Fitting a helical minibinder to a Toprim domain

How can a small helical protein cover a greasy patch while satisfying the charges and exposed backbone around it? That is the problem at this site on a Toprim domain-containing protein from Halomonadaceae. All structures and binding outcomes here are computed, and none is measured.

Target: MAEQRKAPVPNGERAPINSVPDEYISPYLRRKAIPLASLRAATSARIQIRGEVLFRELVDAAGDHRGWERIWPDGTKKTAYGSTVRATFTPFGFRTGPDVLRLRGTLIVCAGLADGFRINEATGWPVACGVGEPGLKALADCLFTCAPHVDLLVAADADEAGIRAAKATGRRWVVPGEVSHAA

Starting binder: MTLKERIKKSDKYLDFLSDPKINLRLITLVTLMFLANGYSIEDIEKIASKMKHKDVWKKAIDIVKKANS

Structure prediction before any mutation:
């Protein structure tokens, strides 16, 4: 069967991200030394690049699409218009939907995409990578409800706001330089 | 000096001199995650021996060992 050529994009409209040449990769991923193919392989969520802006899909525990976080070359992060932030995440190393009930062992809850990818790579543990540290409690509570047999471990930054957010979850937590004691 | 202060000081130094692909902050975080899950320092050293950037792993483990000894 002959290979189909790529469909032309409409005049005056932005080309779809999956049709952009490879030289338009995310400067964020390049700075973090994360290959796009590796990132896409590590998650069932969609990863798109539009121009130089990285889009990472946010899903809920049921696996439903809830929005996108946009990450600019300078590291600025904003959710796309109409996205749901509360209890949404990008999953690494596990499948959402019915399989969440079957999760056992450690489940990491974190807020930064690069951290989520690297934690999963280094540990092999499932990671739910949420949106921002203020949302960690709501996400952890949701995941505990949906996956009651997991042992949650919350990861946050070591600044005052990060530690406050981690402690507020009421779960075991770790930041660079400190770990909660067993409750 | 607390463990947090030692790691922050080391991260600043490494950020000044290190490969942008890796930083001590992340490796220290992962080391603490293994400890929180009941891995011994010896177990973590064995895992680290199979990783890239073994010098950064060794430094992170040493920092955690000294702070938790």
């Amino acid at each position: 069967m002959a290979e189909q050529r790529k469909a032309p994009v409409p005049n005056g409209e932005r080309a779809p991200i999956n049709s952009v040449p490879d030289e338009y990769i995310s400067p964020y991923l390049r700075r973090k030394a994360i290959p796009l193919a590796s990132l896409r392989a590590a998650t069932s969520a969609r990863i798109q690049i539009r121009g130089e802006v990285l889009f990472r899909e946010l899903v809920d525990a049921a696996g439903d699409h809830r929005g996108w976080e946009r990450i600019w070359p300078d590291g600025t992060k904003k959710t796309a218009y109409g996205s749901t932030v509360r209890a949404t995440f990008t999953p690494f190393g596990f499948r959402t939907g019915p399989d969440v009930l079957r999760l056992r062992g450690t489940l990491i809850v974190c807020a930064g995409l690069a951290d989520g990818f690297r934690i999963n790579e280094a540990t092999g543990w499932p990671v739910a990578c949420g949106v921002g540290e203020p949302g960690l409690k709501a996400l952890a509570d949701c995941l505990f409800t949906c996956a009651p047999h997991v042992d949650l471990l919350v990861a946050a930054d070591a600044d005052e706001a990060g530690i406050r957010a981690a402690k507020a979850t009421g779960r075991r937590w770790v930041v660079p330089g400190e770990v909660s004691h067993a409750a | 000096m607390t463990l947090k202060e030692r790691i922050k000081k080391s991260d600043k130094y490494l950020d000044f001199l290190s490969d942008p692909k890796i930083n001590l902050r992340l490796i220290t975080l992962v080391t603490l995650m293994f400890l929180a899950n009941g891995y011994s320092i010896e177990d973590i050293e064995k895992i680290a021996s199979k990783m890239k950037h073994k010098d950064v792993w060794k430094k992170a483990i040493d920092i955690v060992k000294k702070a938790n000894s």

Each step makes replacements in the parent, the best binder so far. Replaced residues are always the binder's, and their partners are the target's.

Would L29Y/F34M give a better binder? In helix 2, Leu29 rests on target Ala155, Val174, Val175 and Pro176, and Phe34 on Thr123 and Trp125. Prediction: no, a far worse one. No reliable complex emerges. Burying a hydroxyl or losing a ring could be costly, but the two cannot be separated.

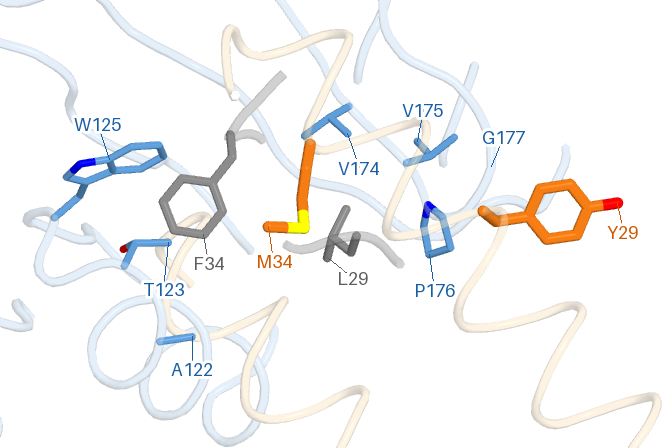
L29Y/F34M overlaid on the parent's pose near target Trp125 and Val174, with old side chains gray, new ones orange and target residues blue. In every panel, a dashed line is a polar contact in that particular model; some don't hold up in repeat predictions, and the text doesn't count them.

Does binding go down with R25D/N37T? Arg25 forms salt bridges with target Asp115 and Asp157, while Asn37 hydrogen-bonds to Thr106 and Arg172. Prediction: yes, it drops sharply. The binder's placement becomes uncertain. Aspartate would plausibly repel the two acids, and threonine may fall short of asparagine's partners.

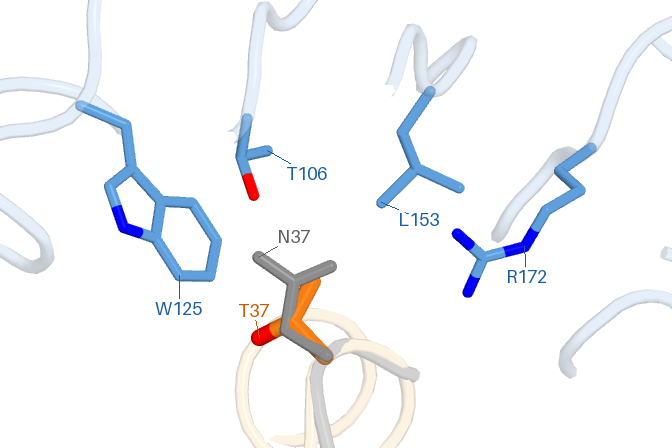
N37T near target Thr106, Trp125 and Arg172.

Is L29G/N37Q bad news for binding? It replaces the same nonpolar Leu29 and hydrogen-bonding Asn37. Prediction: yes, very bad news. Again there is no dependable pose. Glycine removes packing and destabilizes helices, while glutamine may overreach, so either could be responsible.

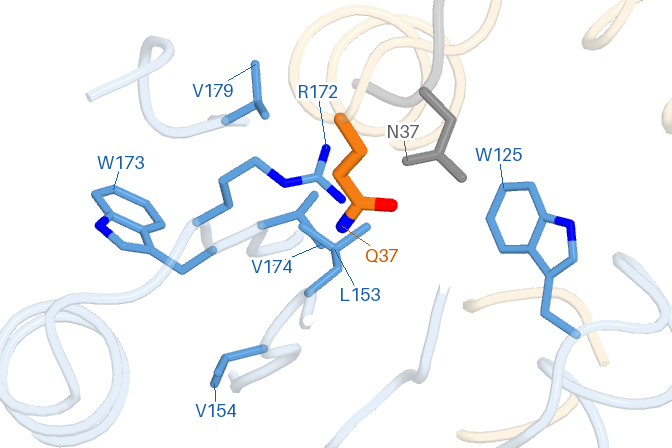
N37Q overlaid on the parent's pose near target Trp125, Leu153 and Arg172.

Does L32A strengthen, weaken or preserve binding? Leu32, also in helix 2, lies against target Val174, Gly177 and Glu178. Prediction: it strengthens binding, and this becomes the parent. Ala32 keeps only Val174, but the binder shifts. Its Thr28 gains backbone and side-chain hydrogen bonds to target Gly177, and its Val64 packs there too. Removing bulk apparently lets that loop settle closer.

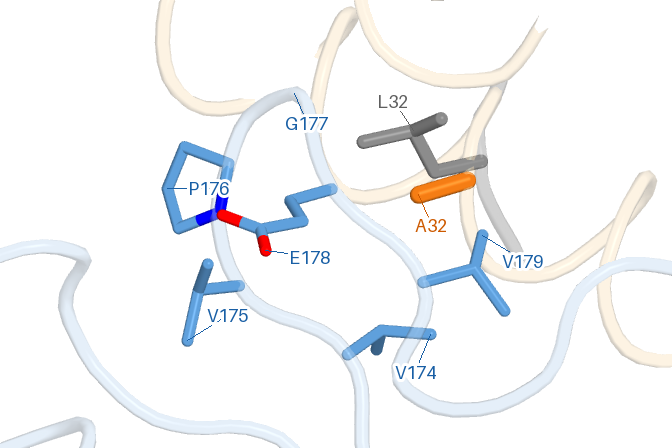
L32A beside target Val174, Gly177 and Glu178.

Would L14Q/A36M improve on that? Leu14, in helix 1, has no lasting partner, while Ala36 touches target Leu153 and bonds through its backbone to Arg172. Prediction: no, the binder is worse. Met36 adds packing on Arg172, Val174, Val179 and Ser180, yet binder Thr28 loses a hydrogen bond to Gly177. Methionine may prop the helix away, or Gln14, still unengaged, may disturb the fold.

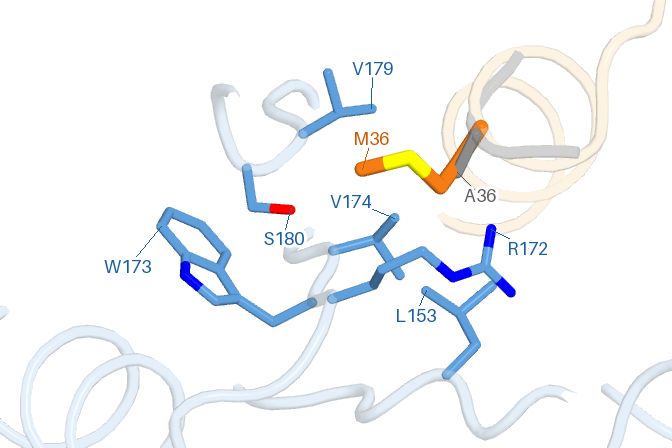
A36M among target Leu153, Arg172, Val174 and Val179.

Does binding fall with Y39R? Tyr39, in a loop, only grazes target Trp125. Prediction: yes, it falls. Arg39 finds no regular partner, and the pose moves. Binder Asn68 gains packing on target Val179, while Asn37 stops packing on Thr106. The tyrosine may help position this end of helix 2.

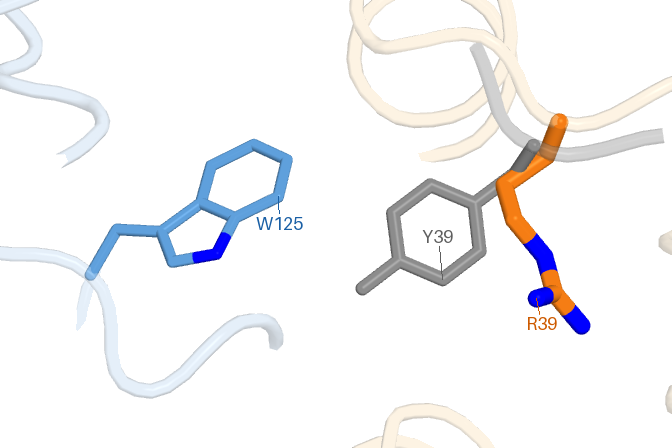
Y39R near target Trp125.

Is S18D/T28S bad news? Loop residue Ser18 has no stable contact, while Thr28 packs on target Pro176 and bonds to Gly177. Prediction: no, it is very good news, and both replacements carry forward. Ser28 keeps the packing and the backbone bond, though the side-chain bond goes, and Asp18 stays unengaged. The binder repositions, giving up some helix 2 packing as Arg6 in helix 1 reaches target Thr123 and Trp125, and Lys9 reaches Glu121. This broader grip may explain the gain, but neither replacement can claim it alone.

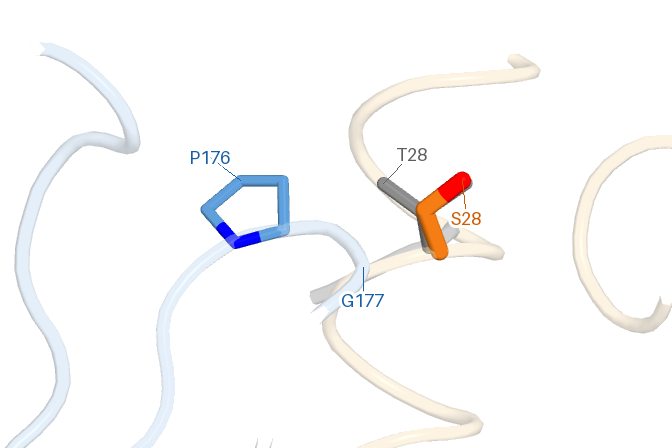
T28S beside target Pro176 and Gly177.

What does R6V/L26M do to binding? Arg6 bonds to the backbone of target Thr123 and leans on Trp125, while Leu26 packs on Arg118 and Ala122. Prediction: it roughly preserves binding, and the parent stays. Val6 packs on Thr123, and Met26 on Arg118 and Ile119. Fresh nonpolar contacts may offset those lost.

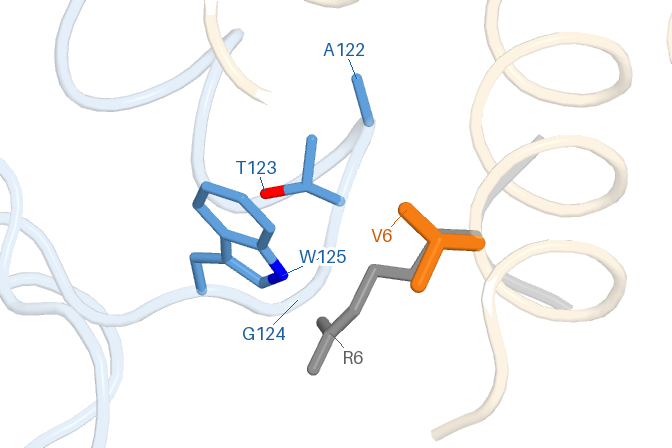
R6V near target Thr123 and Trp125.

Would I22Y/N68G make a better binder? Ile22, in helix 2, brushes target Arg118. Asn68, in helix 4, bonds to the backbone of Gly177 and Val179. Prediction: no, a much worse one. Tyr22 gains hydrogen bonds to Arg118 and Glu121, but Gly68 loses hold, and binder Ser10 gives up its bonds to target Ala122. Tyrosine may displace helix 1 while glycine releases the opposite edge.

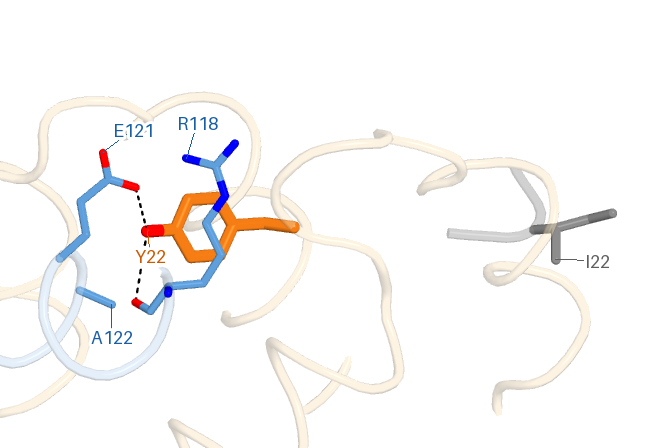
I22Y near target Arg118, Glu121 and Ala122, with the parent overlaid on the new pose.

Does binding go down with Y13R/F16Y? In helix 1, Tyr13 lies across target Phe117, Arg118 and Glu121, while Phe16 skims Ala33. Prediction: yes, steeply. Arg13 holds no steady contact, Tyr16 still skims Ala33, and binder Ser10 loses its backbone bond to Ala122. Losing the ring at 13 is the likelier cause, though it is not isolated.

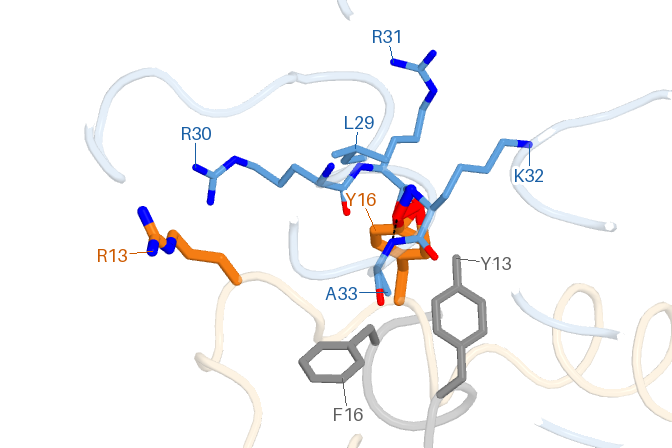
Y13R/F16Y near target Arg31, Lys32 and Ala33, with the parent overlaid on the new pose.

Is L35F/A36Y bad news? Leu35 touches target Val179, and Ala36 sits against Leu153. Prediction: yes, very bad news. Phe35 disengages, while Tyr36 spreads over Leu153, Arg172, Val174 and Val179. As with methionine, more contact at 36 accompanies weaker predicted binding. That suggests crowding, although both variants carry a second replacement.

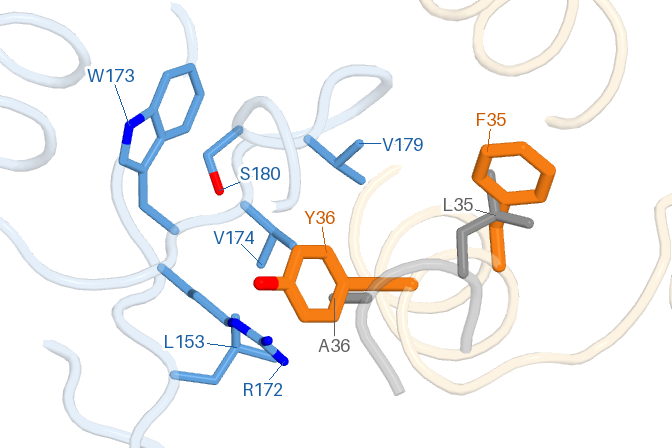
L35F/A36Y near target Leu153, Arg172, Val174 and Val179.

Does S28K strengthen, weaken or preserve binding? Ser28 touches target Pro176 and shares a backbone hydrogen bond with Gly177. Prediction: it weakens binding greatly. Lys28 touches both residues but loses the bond, and binder Lys9 and Ser10 lose contacts with target Ala122. The long side chain probably prevents the close approach that serine and threonine allow.

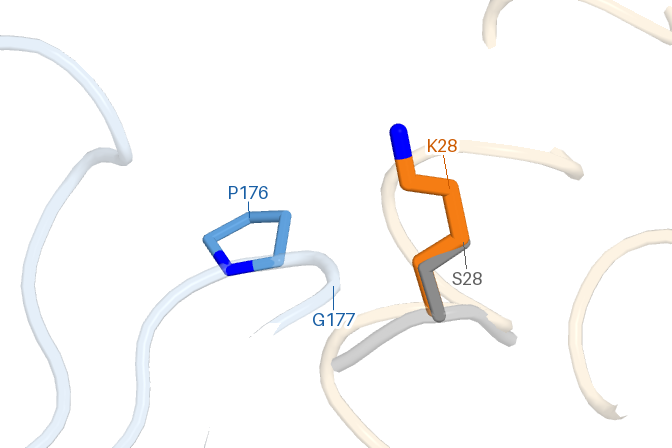
S28K beside target Pro176 and Gly177.

Would F16K/K50E give a better binder? Phe16 has only its glancing contact with target Ala33, and Lys50, in helix 3, has no consistent partner. Prediction: yes, a better one, and both replacements are kept. Lys16 lightly meets Ala33 and Glu121, Glu50 stays unengaged, and binder Lys9 stops packing on Glu121. Attraction between Lys16 and that glutamate may help, but the contacts explain little.

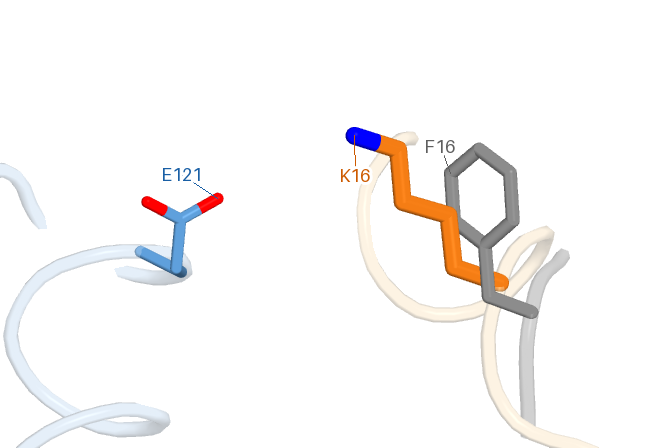
F16K near target Glu121.

Does binding drop with L17K/L29F? Loop residue Leu17 grazes target Lys32, Ala33 and Arg118, while Leu29 now rests on Ile119, Val174, Val175 and Pro176. Prediction: no, it holds about steady, and the parent stays. Lys17 disengages, and Phe29 adds Asp115 and Ala155. A ring evidently can fit here, so size alone is unlikely to explain the earlier tyrosine result.

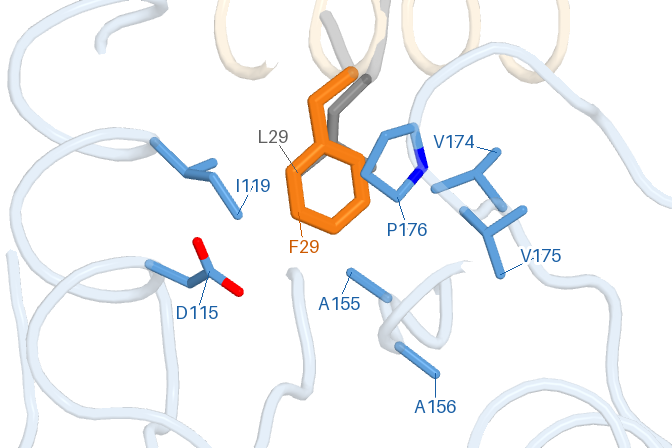
L29F among target Asp115, Ile119, Ala155, Val174 and Pro176.

Is K16L/V30N bad news? Lys16 lightly touches target Ala33 and Glu121, and Val30, in helix 2, packs on Thr123. Prediction: yes, it is bad news. Leu16 brushes only Ala33, while Asn30 still meets Thr123. Removing a charge near the glutamate or partly burying an amide could account for the loss.

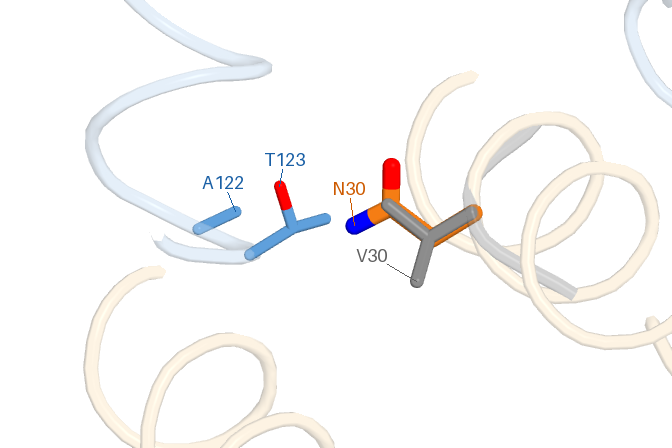
V30N near target Ala122 and Thr123.

The best design overall carries F16K/S18D/T28S/L32A/K50E. It is predicted to bind far better than the starting binder, with a confidently modelled interface.

Final binder: MTLKERIKKSDKYLDKLDDPKINLRLISLVTAMFLANGYSIEDIEKIASEMKHKDVWKKAIDIVKKANS

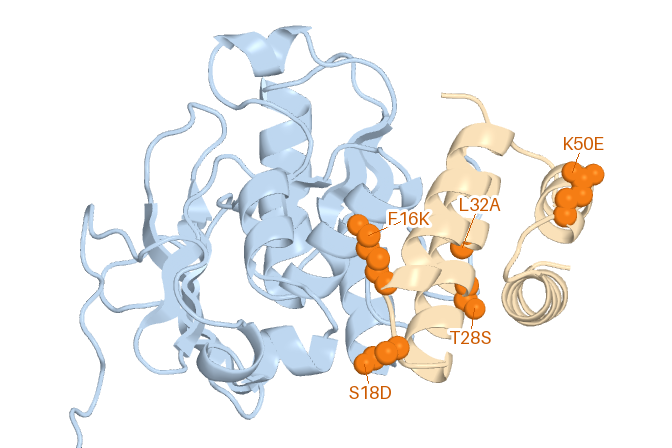
The final complex, with the target pale blue, the binder pale orange and side chains that differ from the start as orange spheres.

What does this target want? The predictions favor a nonpolar center on binder helix 2, with leucine or phenylalanine at 29 and with Met33 and Phe34, covering target Ile108, Ile119, Trp125, Leu153 and Val174. Around it they favor keeping Arg25 opposite target Asp115 and Asp157, Asn37 at Thr106, and Asn68 at the backbone of Gly177 and Val179. Binder helix 1 extends the interface through Tyr13 on target Phe117 and Arg118, and Ser10 bonded to Ala122. Lysine is favored at binder position 16, while 6 and 26 appear tolerant.

The clearest predicted preference, supported by single replacements, is for small side chains at binder positions 28 and 32, beside the target's Gly177 loop. Position 36 probably needs to stay small too. The predictions argue against bulk at these places, against arginine in place of Tyr39 and, less directly, against an acid at 25 or a polar residue at 30. Added contacts alone do not reliably raise predicted binding, especially when backbone hydrogen bonds are lost in exchange.